# Reading a minibinder interface on a DUF2007 protein

The starting design is a 92-residue minibinder that rests two helices against a DUF2007 domain-containing protein from an Armatimonadota bacterium. The structures and binding effects described here are all predictions, drawn from computer models of the interface rather than from measurements.

Target: MEEDVCGQGENLVVVFRAPDEFTANIVRGLLVGEDIPVVIESRQVAMYDGALTMGEGFWGNLVVPEQYAAAAKEIIRVYQEKQPIEPDD

Starting design: SNNMSDKELRKELQKIIGELDKNLLEFLKAWQKKDVKKMKIILDEIEKLIKIMKELIDEIDNKFLKSFFENQYKMFEKNKDILREMFEKAAQ

A model of the two together, with the target as the first chain:
Amino acid sequence: MEEDVCGQGENLVVVFRAPDEFTANIVRGLLVGEDIPVVIESRQVAMYDGALTMGEGFWGNLVVPEQYAAAAKEIIRVYQEKQPIEPDD
Amino acid sequence: SNNMSDKELRKELQKIIGELDKNLLEFLKAWQKKDVKKMKIILDEIEKLIKIMKELIDEIDNKFLKSFFENQYKMFEKNKDILREMFEKAAQ
């Protein structure tokens, strides 16, 4: 990787398709807790009136810079395999 | 509980959260393009939105509703701190 994109990369990558707002917030919290900058690209951008999520069956996308994608996907994979309702401290 | 203030506060908080999500995405786009000036402008807007969020949360009467939004507020504060570090590194 050259640094042409300063190691940040131009690409923003979807790492998780959240089925609902609560799941999105849990996963976002996990990623933020590991110092991964993450944003939610949500269909529900304003009110209940963001009904452009049809045909996909999900609430929104969690998006990170590409350089963090592998780490983010690993965190998400562990979360899903442990079926964590709450992480063990 | 027919507290109109809590109902309106929740609606306003949902609106603020949507604006925060939009600005967070715009920050990452500016960071990818090394647009440091735009990063600062967006970061200032994010800070302003988080302050408004905190003020609205402080007015919530229902403690469970308040706690729910306080958890989201903490997440946005932490995410903002990550973005601030990215801005400072880019500005060096």

Binder helix 1 lays L24, L25 and L28 against V39, on a target strand, with L28 also reaching the target's L12 and P65. Binder D21 forms a salt bridge with target R28, while W31 and Q32 sit by the target's N-terminal loop. Binder helix 3 runs past N25, R28 and V32 on a target helix, then meets the loop spanning D35 to V38.

Each round tests one mutation in the binder against the current lead, the best design up to that point.

## Contacts along helices 3 and 1

Round 1 tests K78V, and this variant should bind the target less tightly than the current lead. K78, on helix 3, lies against target V32. With valine there, the model cannot place the binder with confidence, so there are no new contacts to read. Valine is short and a poorer helix former than lysine, and either property could be responsible.

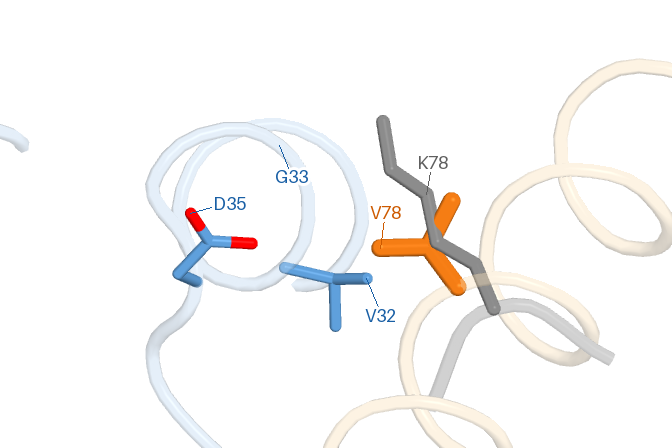
K78V near target V32, G33 and D35, with the old side chain in gray, the new one in orange and target residues in blue. Only one of the repeated predictions is pictured each time, with dashes for its possible hydrogen bonds; the discussion ignores those that don't recur across predictions.

Round 2 tests L28N. In simulations of the complex, it binds far less favorably than the current lead. Binder L28 sits among the target's L12, V39 and P65, and the asparagine variant has no reliable pose. An amide needs hydrogen-bond partners to repay the cost of leaving water, and these nonpolar side chains offer none, which may explain the drop.

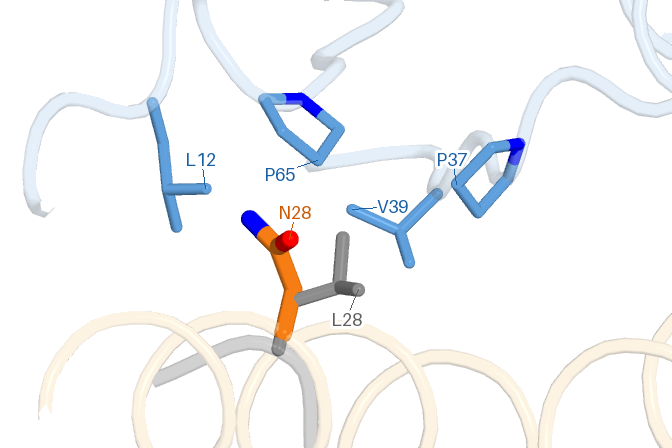
L28N, laid onto the earlier design's pose, with target L12, P37, V39 and P65.

In round 3, F68Y is predicted to enhance affinity over the current lead. F68, on helix 3, has no consistent contact with the target, whereas tyrosine just grazes target N25. The added hydroxyl may suit this polar edge, but so light a contact does not fully explain the gain. F68Y is carried forward.

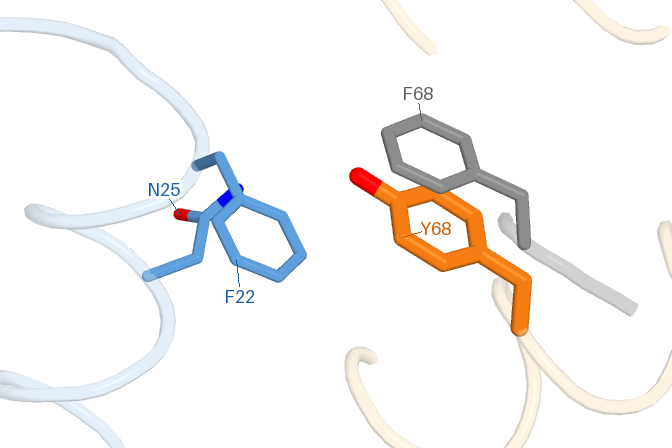
F68Y beside target F22 and N25.

## The end of helix 1

Round 4 brings Q32R, whose predicted outcome is no real change in binding. In the current lead, binder Q32 hydrogen-bonds to the backbone of target E10 and leans on target L12. Arginine gives up both interactions and lies against E10 instead. A positive side chain beside a glutamate may offset the loss, although no salt bridge appears. The lead keeps Q32.

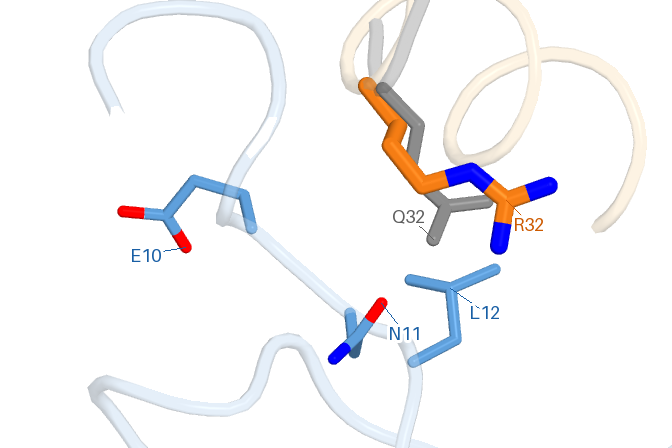
Q32R beside target E10, N11 and L12.

W31F, in round 5, is likely detrimental to binding relative to the current lead. Binder W31 rests on target P65, a common pairing of an aromatic face with a proline ring. The smaller phenylalanine loses that contact and only brushes target Q67, suggesting that tryptophan's reach matters. Over on helix 3, K78 also loses a hydrogen bond that it makes in this lead to the backbone of target G33.

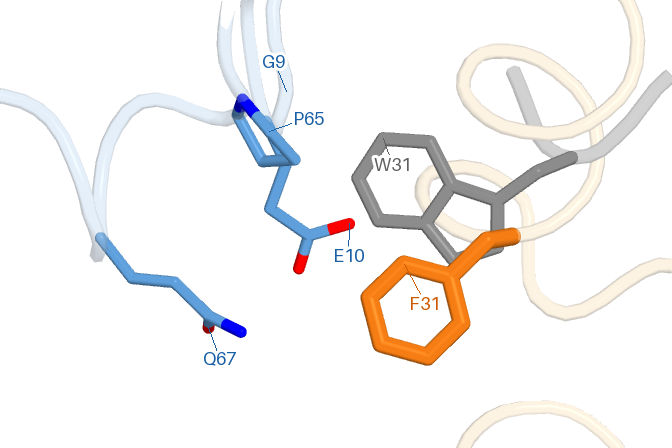
W31F with target G9, E10, P65 and Q67.

## The target's D35 loop and neighboring strand

Round 6 tests I82N, which should bind less tightly than the current lead. I82, on helix 3, sits against target D35 and P37, and asparagine touches the same residues. Being in contact is not the same as being well matched: a polar amide is probably a poorer cover for the proline ring than a hydrocarbon is. The bond from binder K78 to target G33 disappears here too.

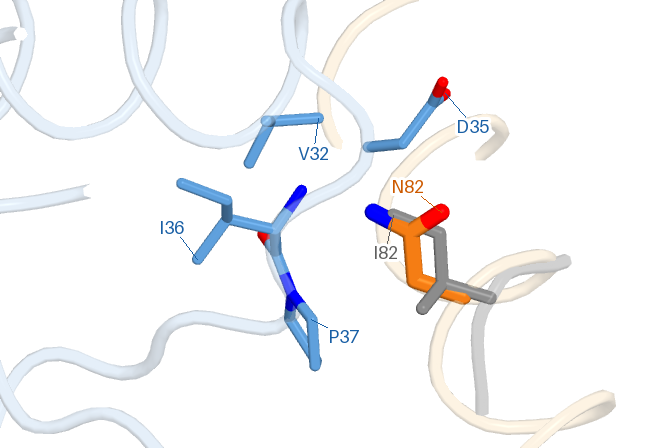
I82N with target V32, D35, I36 and P37.

Round 7 tests K78S, and in simulations this variant binds far less favorably than the current lead. With F68Y in place, K78 lies along target V32 and G33, hydrogen-bonds to the G33 backbone and forms a salt bridge with target D35. The serine variant cannot be positioned with confidence. Like valine, serine lacks both the length and the charge of lysine, so the position seems to call for a long, positive side chain.

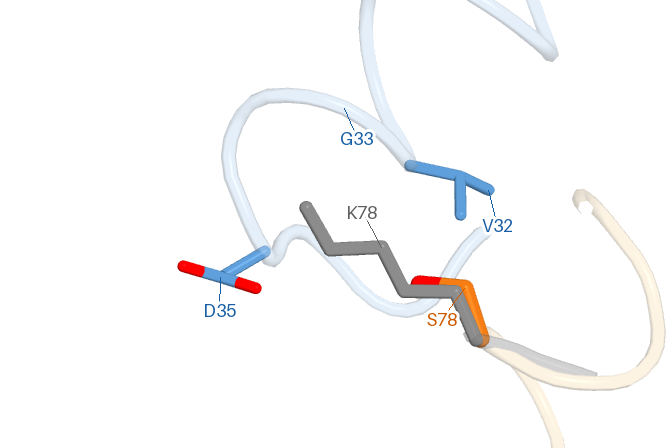
K78S, laid onto the earlier design's pose, with target V32, G33 and D35.

In round 8, L25W is predicted to reduce affinity sharply compared with the current lead. L25, on helix 1, fits against V39 and E41 on the target's strand. With tryptophan, no dependable arrangement of the complex emerges. Both side chains are hydrophobic, so size and shape are the likelier problem: the rigid indole may not fit between helix and strand.

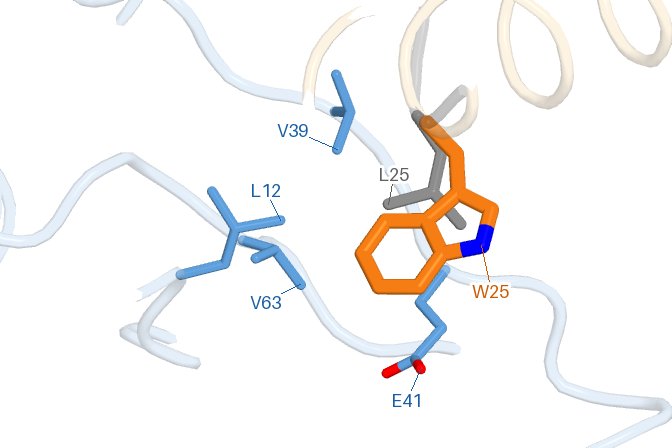
L25W, laid onto the earlier design's pose, with target L12, V39, E41 and V63.

The predicted outcome of I82L, in round 9, is a gain in binding. Leucine keeps isoleucine's contacts with target D35 and P37 and adds target I36. Elsewhere, binder W31 gains contact with target L12, and binder K78 gains a hydrogen bond to the backbone of target V32. Leucine branches farther from the backbone than its isomer, which may let it follow the loop more closely while staying nonpolar, unlike asparagine. I82L joins F68Y in the current lead.

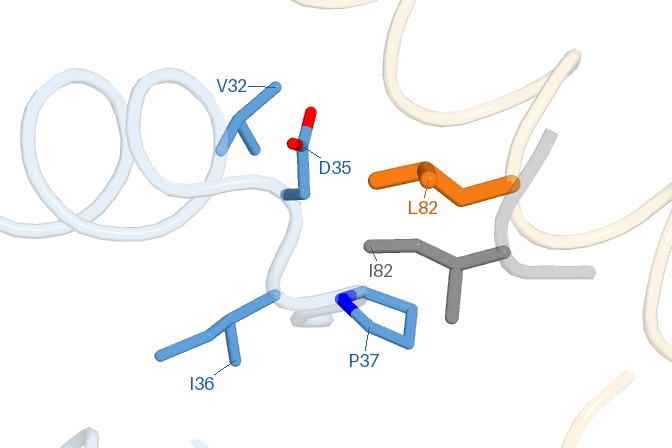
I82L with target V32, D35, I36 and P37.

## Around the target's R28 and E10

Round 10 introduces F76Q, which is likely detrimental to binding relative to the current lead. F76, on helix 3, lies against target R28, while glutamine scarcely reaches it. An aromatic ring offers a broad surface for arginine's long chain and flat, charged tip. A flexible amide probably cannot provide the same support.

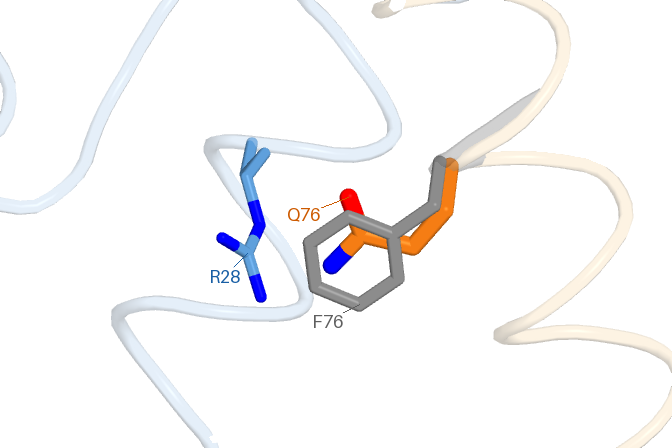
F76Q beside target R28.

Round 11 tests K34R, which should bind about as well as the current lead. K34, in the binder loop after helix 1, has no steady target contact in this lead, and arginine only skims target E10. The charge is unchanged and the position is peripheral, which fits the lack of effect. K34 stays.

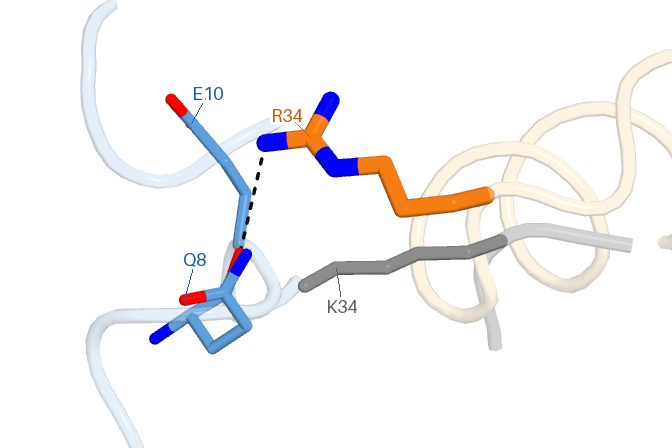
K34R near target Q8 and E10.

Round 12 tests Q32L, and the simulated complex is less favorable than that of the current lead. Binder Q32 now rests on target L12, and leucine keeps that contact while adding target N11. The contacts alone therefore do not explain the loss. Since arginine is tolerated here, one reading is that this spot beside a polar loop prefers a side chain with a polar tip.

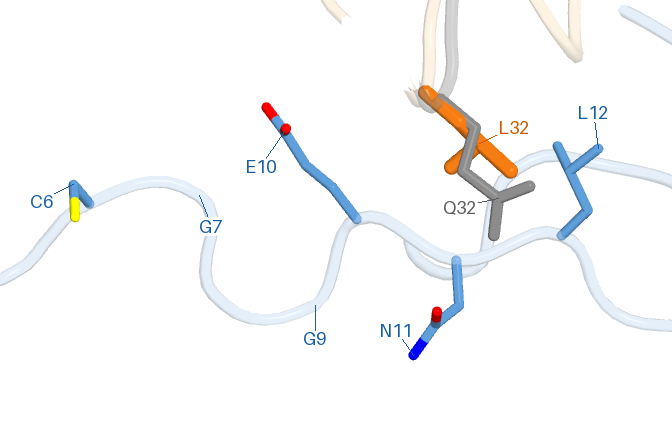
Q32L with target C6, G7, G9, E10, N11 and L12.

## The surfaces on either side of target P37

In round 13, N79I is predicted to preserve the affinity of the current lead. N79, on helix 3, touches target V32 and hydrogen-bonds to the backbone of target V38. Isoleucine keeps the V32 contact but cannot make that bond. Binder K78 also loses its bond to target G33, and binder L82 no longer reaches target I36. A more hydrophobic neighbor for V32 may balance these losses. The lead is unchanged.

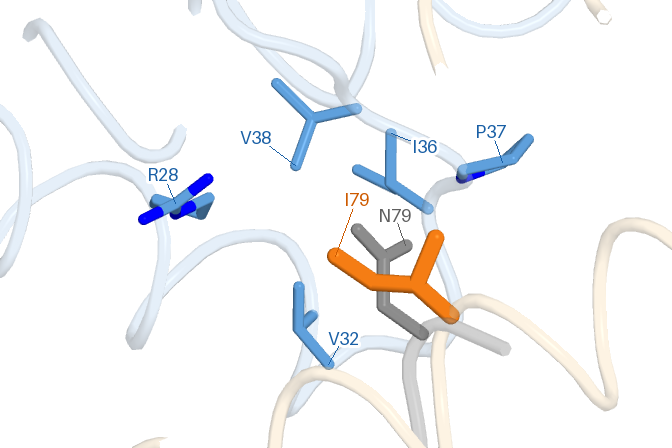
N79I with target R28, V32, I36, P37 and V38.

For L28Y, in round 14, the predicted outcome is a large loss of binding. Leucine's contacts with target L12, V39 and P65 give way to a complex whose pose is uncertain. Tyrosine has plenty of nonpolar surface, but its long ring and hydroxyl probably fit this patch poorly.

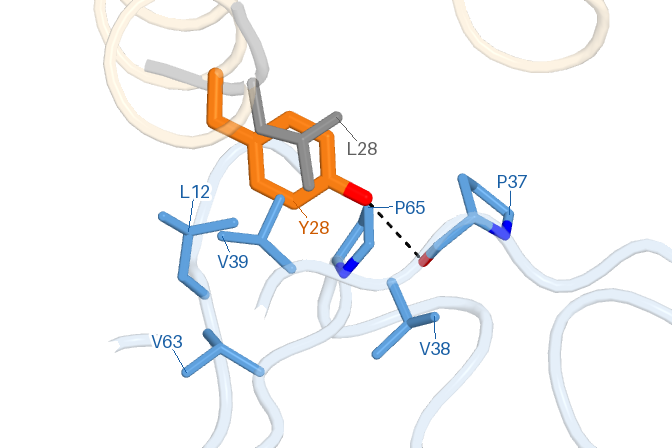
L28Y with target L12, P37, V38, V39, V63 and P65.

L28E, in round 15, is likely very detrimental to binding relative to the current lead. Again the model finds no trustworthy pose. Glutamate would put a charge among the target's L12, V39 and P65, with nothing to neutralize it. Taken together, asparagine, tyrosine and glutamate suggest that this site wants a medium-sized, wholly nonpolar side chain.

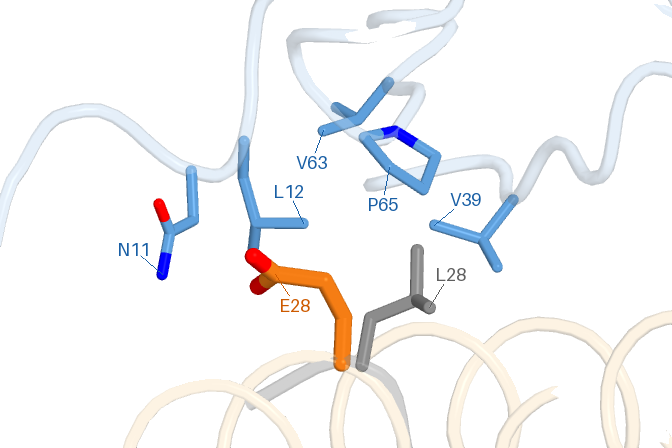
L28E, laid onto the earlier design's pose, with target N11, L12, V39, V63 and P65.

Round 16 tests N79L, which should bind more tightly than the current lead. Leucine gives up asparagine's hydrogen bond to target V38, and binder K78 loses its bond to the target V32 backbone. However, leucine rests on both V32 and P37 of the target, whereas isoleucine reaches only V32. That wider nonpolar contact plausibly turns an even trade into a gain. N79L is carried forward.

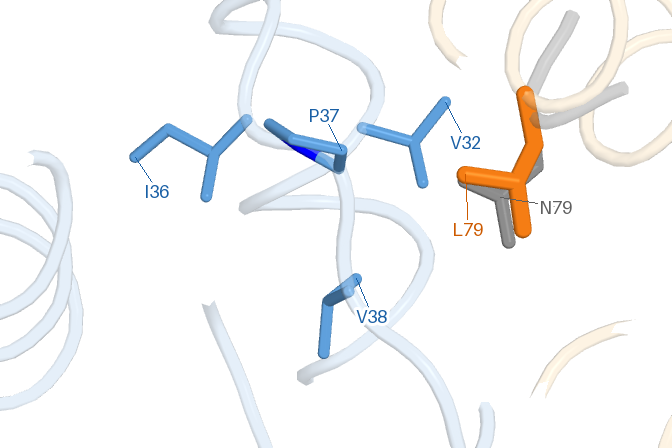
N79L with target V32, I36, P37 and V38.

## The whole interface

The best design combines F68Y+N79L+I82L. It is predicted to bind far better than the starting design, and its interface is modelled with confidence.

Final design: SNNMSDKELRKELQKIIGELDKNLLEFLKAWQKKDVKKMKIILDEIEKLIKIMKELIDEIDNKFLKSYFENQYKMFEKLKDLLREMFEKAAQ

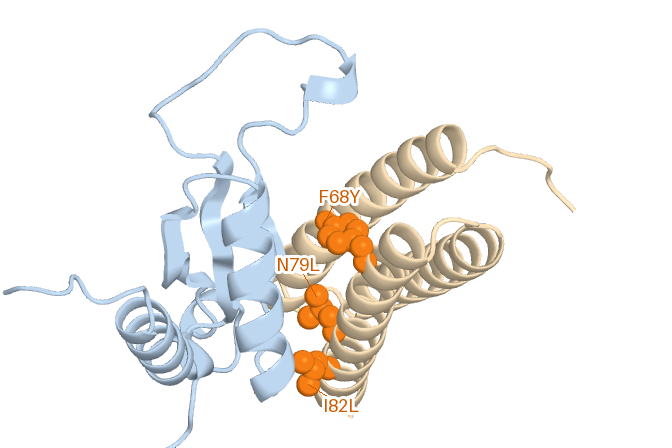
The whole final complex, with the target in pale blue, the binder in pale orange and the side chains that differ from the start as orange spheres.

On helix 1, the predictions favor leucine at binder positions 25 and 28, covering target V39 and its neighbors, and tryptophan at 31, against target P65 and L12. Position 32 does best with a polar tip, either glutamine or arginine, while 34 accepts lysine or arginine.

On helix 3, they favor leucines at 79 and 82, which together cover target V32, I36 and P37. They also favor lysine at 78, reaching target G33 and D35, phenylalanine at 76, against target R28, and tyrosine over phenylalanine at 68. Binder D21, L24, M75 and M86 also contact the target, but their alternatives are untested.

The changes to avoid, according to the predictions, are large aromatics at binder 25 or 28, polar side chains at 28 or 82, short ones at 78, leucine at 32, and shrinking or removing the rings at 31 and 76. Overall, the models favor closely fitted hydrocarbon over the target's nonpolar patches, with polar and charged groups at their edges.